User: What is the starting design, and how does it sit on its target?

Advisor: It is a nanobody against a DUF6484 domain-containing protein from Burkholderiales. Which sequences do you have?

User: The target is MVIGELLAIAEEGHTPLVRHAAQEGTAALAAQTLVDLHEPHIGCRVALMFEDADPQRPVIIGVLHEGGVAPSSTAVGNVEVDVDGERLIVSAREQLVLRCGSASITLTKAGKVLIKGTYVSSRSSGANRITGGSVQLN

The nanobody is QVQLQESGGGLVQAGGSLRLSCAASGSLSSKTPRGWYRQAPGKQREFVAISQGGRSYSAGSVKGRFTISRDNAKNTVYLQMNSLEPEDTAVYYCNVYKDRQNYWGQGTQVTVSA

Predicted complex (target, then binder):
């Protein structure tokens, strides 16, 4: 087993690129993987085994988590998810977008809430309140 | 096929800065890994930095001093080199990984004088 580094995940997320001290040359090597890899794993150290003991054919068997095991909340770039059993909080530093095709809900750092779609319905059995400095309809 | 052309190398005094550019020909997606390697005289080529999508990773020896960036519209990747030291003297190579192949430029010389 050799410790290497995950440099990238190429070919649309299908091909991890690694390097390790035992390889021939210095170019990044394509690797196979036994574990799921995602963009936050880039730059992490990885545990490697080799097909046929060939250092040019690495297989990733694990990712070293050098900051320890994270609690239930996670931070991925500008996104944070916090779950405490009573609520789910999803946060982003600049904007948060929920999108499906041409429909979206966007929250921005500036405080805008944008609801866009070809059909929008708002319905409640209780009050459905719309208030603001102004309201425009058609 | 991808063709790579580096530029921006030269002579600089220790503590100085340089910005390297690498223009790529051919079709590259924003997810195609691009990076920089360097080779000092008598040494093996070594990894410097790589960028893919919105992420980058740099070798420990240059972390904090070198920054990789890219301009997808121009098909160009940059290496901003600050606080240069004589041990940074090397030929710097641009690299792209595409279609299960590594593509290399011809290199640009960076010389850091004491």
């Amino acid at each position: 087993m050799v410790i290497g580094e995950l440099l990238a995940i190429a070919e649309e997320g299908h091909t991890p690129l690694v390097r390790h001290a035992a390889q021939e040359g210095t170019a990044a090597l394509a690797a196979q993987t036994l574990v799921d890899l995602h963009e936050p794993h880039i730059g992490c150290r990885v545990a490697l085994m080799f097909e046929d003991a060939d250092p040019q054919r690495p297989v990733i068997i694990g990712v070293l988590h050098e900051g320890g095991v994270a609690p239930s909340s996670t931070a991925v770039g500008n996104v944070e998810v916090d779950v405490d059993g009573e609520r789910l909080i999803v946060s982003a530093r600049e904007q948060l977008v929920l999108r499906c095709g041409s429909a979206s809900i966007t929250l921005t750092k500036a405080g805008k809430v944008l609801i866009k779609g070809t059909y929008v319905s708002s319905r409640s059995s209780g009050a459905n309140r719309i208030t603001g400095g102004s309201v425009q309809l058609n | 096929q991808v063709q790579l052309q580096e530029s921006g190398g030269g002579l600089v005094q220790a503590g100085g800065s340089l910005r390297l550019s690498c223009a790529a020909s051919g079709s590259l997606s924003s997810k195609t890994p691009r990076g920089w390697y360097r080779q000092a005289p008598g040494k093996q080529r070594e990894f410097v930095a790589i960028s893919q999508g919105g992420r980058s990773y740099s070798a420990g020896s240059v972390k904090g001093r070198f920054t990789i960036s890219r301009d997808n519209a121009k098909n160009t990747v940059y290496l901003q080199m600050n606080s240069l030291e004589p041990e940074d003297t090397a030929v710097y190579y641009c690299n792209v990984y595409k279609d299960r192949q590594n593509y290399w430029g011809q290199g640009t010389q960076v010389t850091v004088s004491a």

Advisor: This nanobody has no reliably predicted position on the target. All structures and outcomes here come from a prediction model, without experimental confirmation. Numbering is sequential along each chain rather than by an antibody scheme.

User: What does K31W do in CDR1?

Advisor: K31W leaves computed binding about level with the start. Neither lysine nor the bulky tryptophan gives a dependable pose, so there are no contacts to compare.

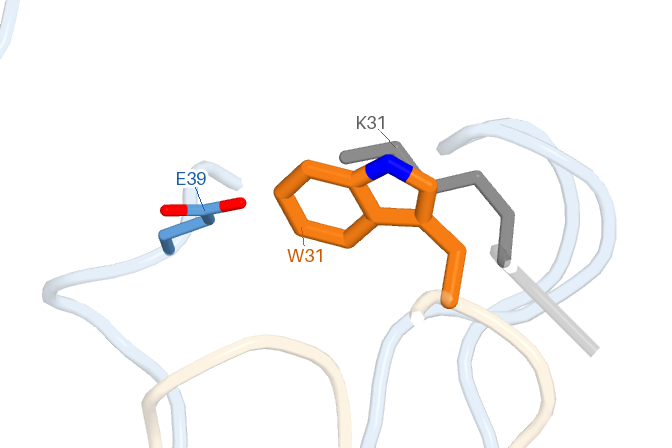
K31W near target Glu39, with the old side chain gray, the new one orange and target residues blue. These views use one predicted model apiece and draw its polar contacts as dashes; the text counts only contacts that most of the models share.

User: And Q52V in CDR2?

Advisor: Q52V is predicted to weaken binding. The placement is uncertain with both polar glutamine and branched, nonpolar valine, so contacts cannot explain the drop.

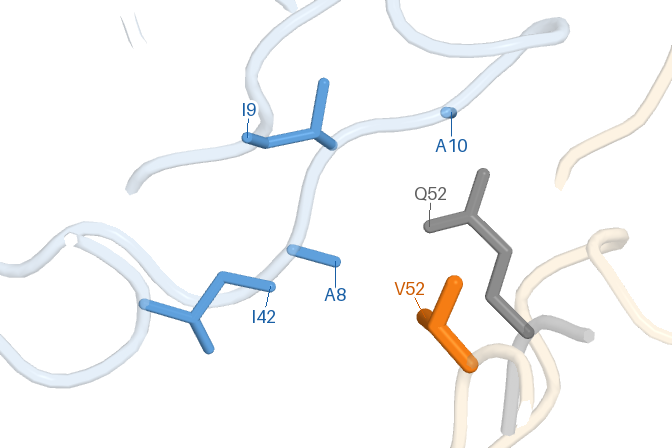
Q52V with target Ala8, Ile9, Ala10 and Ile42.

User: What about D99E in CDR3?

Advisor: Computed binding hardly moves with D99E. The side chain grows longer but stays negative, and the nanobody still finds no definite site.

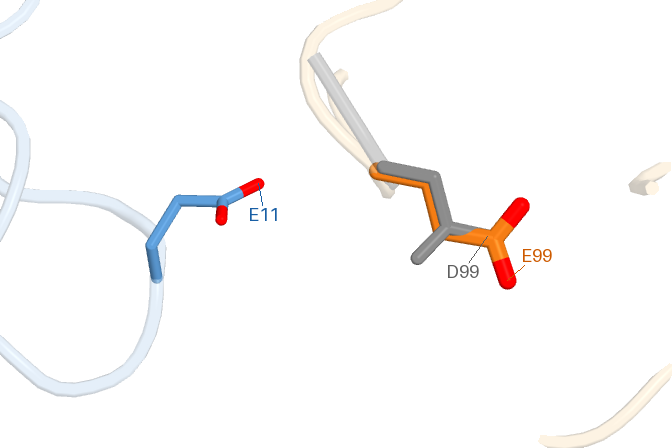
D99E with target Glu11.

User: How does I50V fare in CDR2?

Advisor: I50V is computed to be neutral. A pose does emerge, with the smaller valine against the target's hydrophobic Leu7, but it brings no clear advantage.

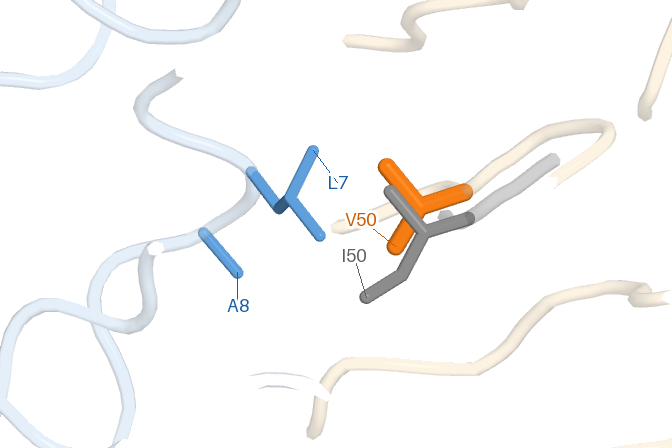
I50V with target Leu7 and Ala8.

User: And Y57M, in the same loop?

Advisor: Y57M is predicted to make little difference to binding. The flexible methionine rests against target Glu5, Leu7 and Gly43, whereas the starting tyrosine has no trustworthy contacts to compare.

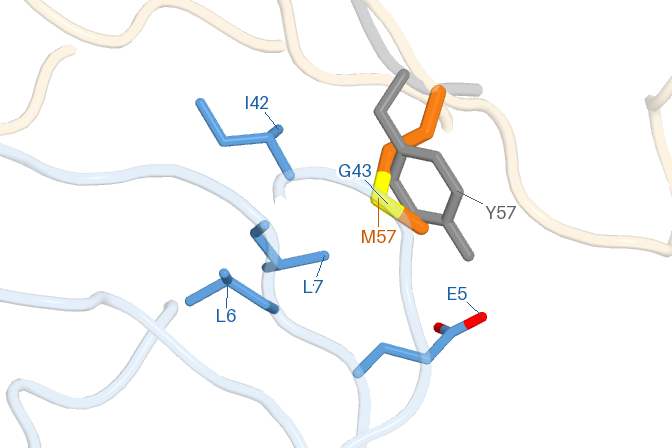
Y57M with target Glu5, Leu6, Leu7, Ile42 and Gly43.

User: What about Y57F?

Advisor: Y57F also leaves computed binding about the same. Phenylalanine, lacking tyrosine's hydroxyl, meets the same target residues as methionine. The starting design remains the running best.

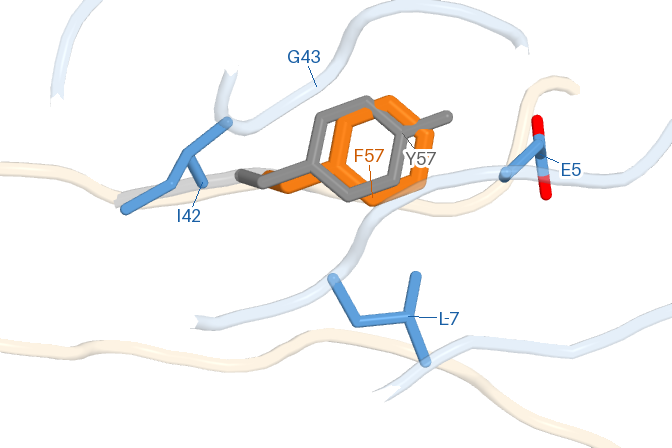
Y57F with target Glu5, Leu7, Ile42 and Gly43.

User: What happens with Q52S?

Advisor: Q52S is predicted to improve binding and becomes the running best. The previously unplaced nanobody now settles with Ser52 just brushing target Ala8 and Ile9. So light a contact suggests that serine helps by taking up less room than glutamine or valine.

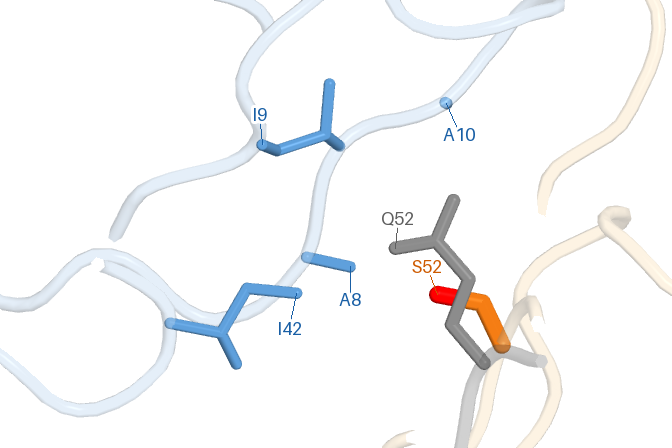
Q52S with target Ala8, Ile9, Ala10 and Ile42.

User: What does G53A do on top of that?

Advisor: G53A has no appreciable effect on computed binding, so it is not kept. Glycine and alanine both graze target Glu39, and the added methyl finds no new partner.

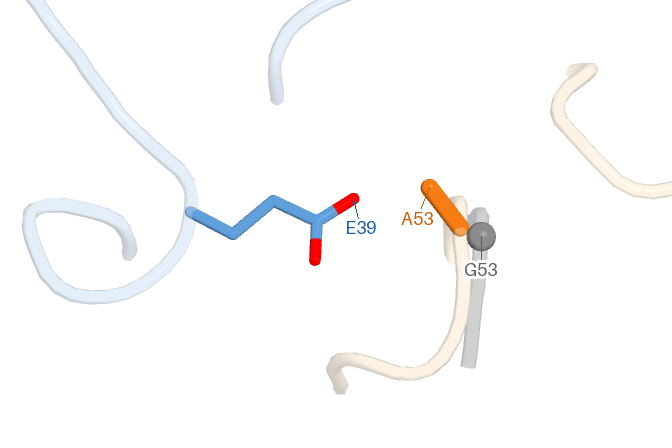
G53A with target Glu39.

User: How about I50D?

Advisor: Computed binding goes down sharply with I50D. In the running best, Ile50 lies against target Leu7, while with aspartate the pose becomes unreliable. Burying a charge against that hydrophobic side chain is probably costly.

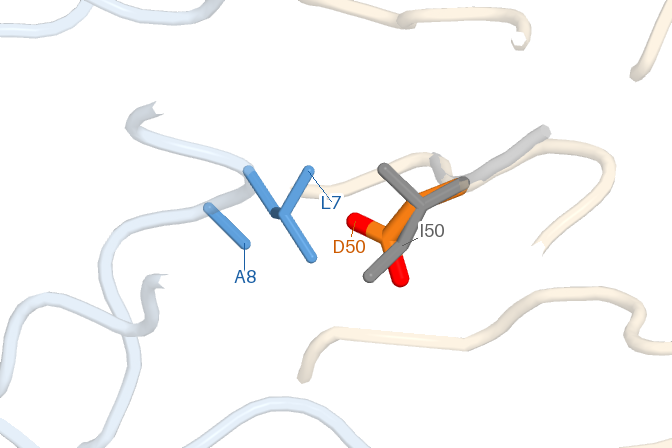
I50D with target Leu7 and Ala8.

User: And D99N?

Advisor: D99N is computed to be neutral. Like aspartate, the uncharged asparagine only skims target Glu11. Elsewhere, binder Lys31 gains contact with target Glu12, while binder Arg100 loses its salt bridge to Glu11.

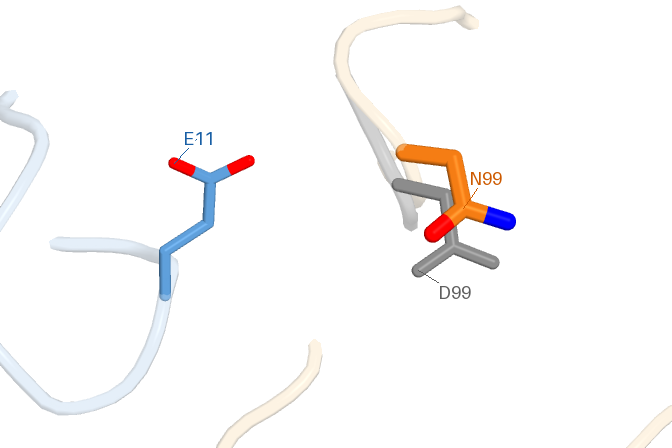
D99N with target Glu11.

User: What does S52M do?

Advisor: S52M is predicted to impair binding severely. Serine's light contact with target Ala8 and Ile9 gives way to an uncertain placement. Methionine, like glutamine and valine, may be too large to sit beside this strand.

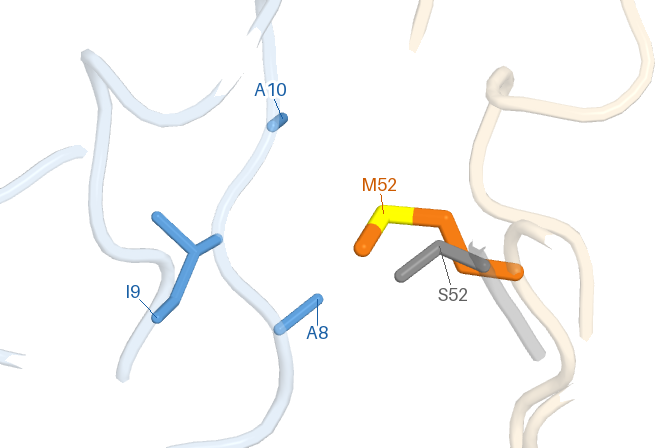
S52M with target Ala8, Ile9 and Ala10.

User: How does D99S fare?

Advisor: Computed binding holds steady with D99S. Serine keeps the marginal contact with target Glu11, and binder Arg100 again loses its salt bridge. With glutamate, asparagine and serine all making little difference, side-chain identity at 99 seems unimportant.

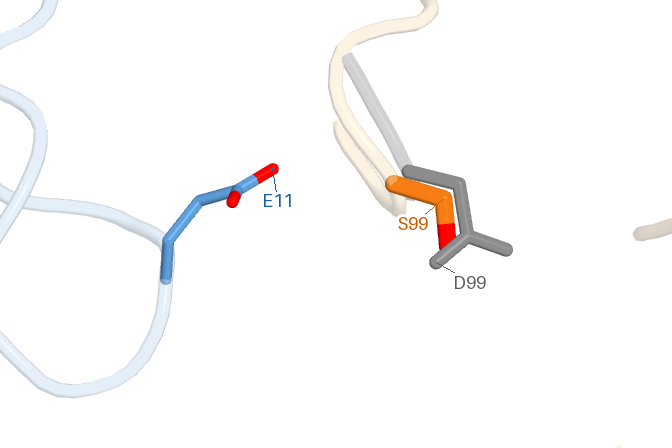
D99S with target Glu11.

User: What about P33W in CDR1?

Advisor: P33W is computed to be strongly unfavorable. Pro33 nestles against target Ala8, Ala10 and Leu17, but tryptophan leaves no dependable pose. Its double ring probably overfills a nonpolar spot suited to compact proline, and the loop may also miss proline's rigidity.

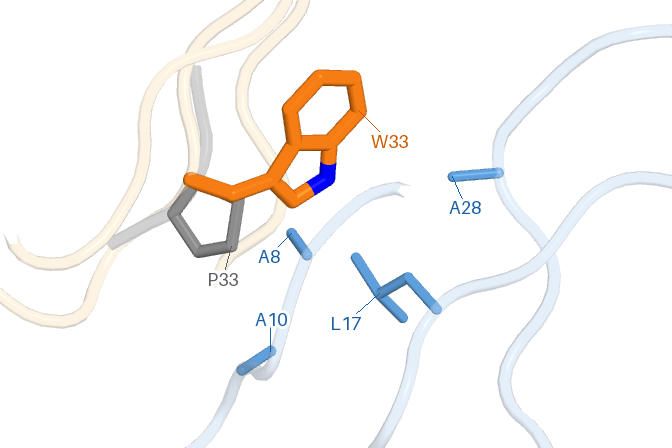
P33W laid onto the earlier design's pose, with target Ala8, Ala10, Leu17 and Ala28.

User: And R100K in CDR3?

Advisor: R100K leaves predicted binding essentially unchanged. Arg100 forms a salt bridge and a main-chain hydrogen bond with target Glu11, whereas lysine hardly reaches it. Those links apparently contribute little. The running best still carries only Q52S.

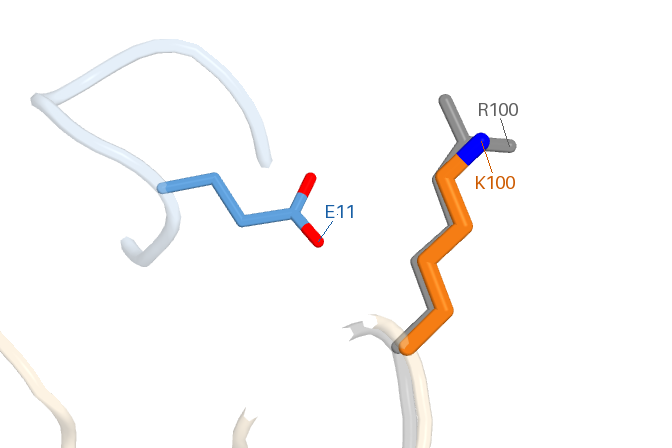
R100K with target Glu11.

User: What happens with N102H in that loop?

Advisor: Computed binding goes up substantially with N102H, which joins Q52S in the running best. Asparagine contacts target Ala27 and hydrogen bonds to the backbone of Ala28. Histidine keeps both interactions and also lies against Ala28, so its ring plausibly adds packing while preserving the polar anchor.

Binder Ser29 also gains a hydrogen bond to target Glu12, and the backbone of binder Asp99 gains one to Glu11, although the Arg100 salt bridge disappears.

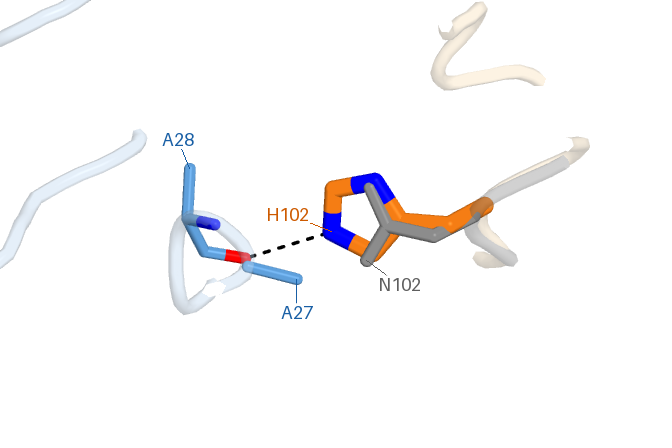
N102H with target Ala27 and Ala28.

User: What does I50F do?

Advisor: I50F is predicted to strengthen binding greatly and is carried into the running best. Isoleucine and phenylalanine both contact target Leu7 and Ala8, but the broad ring probably covers this hydrophobic patch more fully. That fits the poor showing of aspartate and the lack of gain from valine. Binder Gln44 also picks up contact with target Thr26, as does binder Tyr57 with target Ile42.

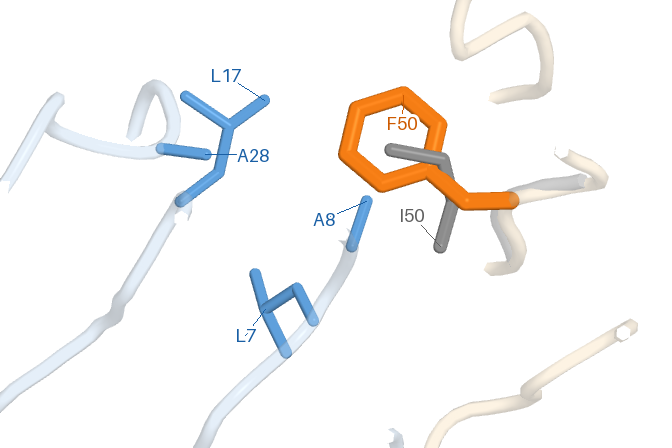
I50F with target Leu7, Ala8, Leu17 and Ala28.

User: How about H102F?

Advisor: H102F is predicted to weaken binding drastically. His102 rests on target Ala27 and Ala28 and bonds to the latter's backbone, while phenylalanine leaves the nanobody without a settled position. Its ring cannot form the hydrogen bond that asparagine and histidine share, which is the likely cause.

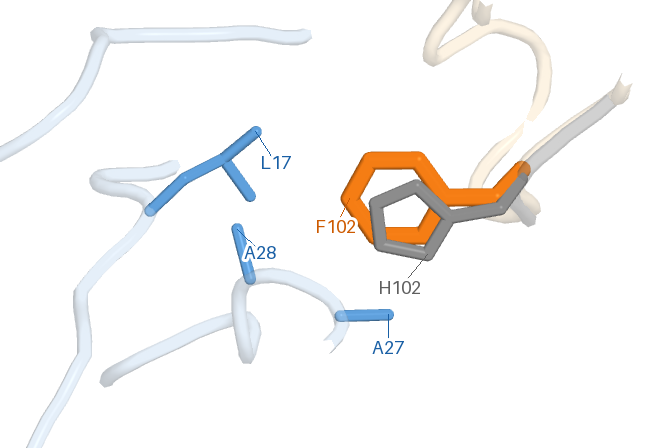
H102F laid onto the earlier design's pose, with target Leu17, Ala27 and Ala28.

User: And Y97G in CDR3?

Advisor: Computed binding goes down steeply with Y97G. Tyr97 covers target Ala10 and Leu17, and with glycine the pose is no longer credible. Removing the ring presumably uncovers that nonpolar surface and may loosen the loop.

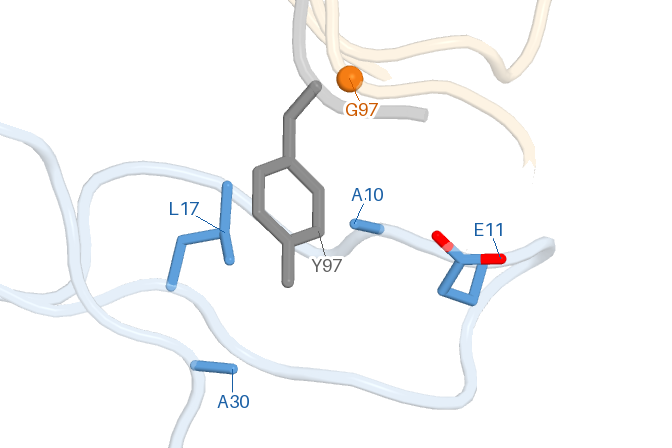
Y97G laid onto the earlier design's pose, with target Ala10, Glu11, Leu17 and Ala30.

User: Which design is best across the rounds?

Advisor: The one with the replacements Q52S+N102H+I50F. It has a confidently modelled interface and is predicted to bind far better than the start.

Its sequence is QVQLQESGGGLVQAGGSLRLSCAASGSLSSKTPRGWYRQAPGKQREFVAFSSGGRSYSAGSVKGRFTISRDNAKNTVYLQMNSLEPEDTAVYYCNVYKDRQHYWGQGTQVTVSA

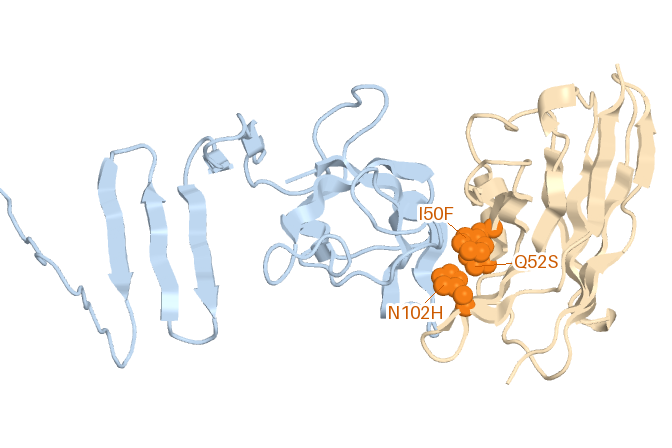
The final complex, with the target pale blue, the binder pale orange and side chains that differ from the start as orange spheres.

User: So what does this target want from a binder?

Advisor: The predictions favor close nonpolar cover of the target's strand residues Leu7, Ala8, Ala10 and Leu17. On the binder, that means aromatic Phe50, compact Pro33 and the ring of Tyr97, with a small serine at 52. Position 102 does best with histidine, which both contacts the target's Ala27 and Ala28 and hydrogen bonds to the backbone there.

The binder's framework supports this in the model, with Phe47 on target Leu7, Tyr37 and Trp104 at Ala27, and Gln44 and Arg45 at Thr26. Binder Gly54, Arg55 and Tyr57 hydrogen bond to target Glu39, Ile42 and Glu5, respectively. Of these supporting positions only 57 is varied, with little effect. Replacements at binder 99 and 100, near target Glu11, also matter little.

The predictions argue against a negative charge at binder position 50, anything larger than serine at 52, great bulk at 33, stripping the ring from 97, and a side chain at 102 that cannot hydrogen bond.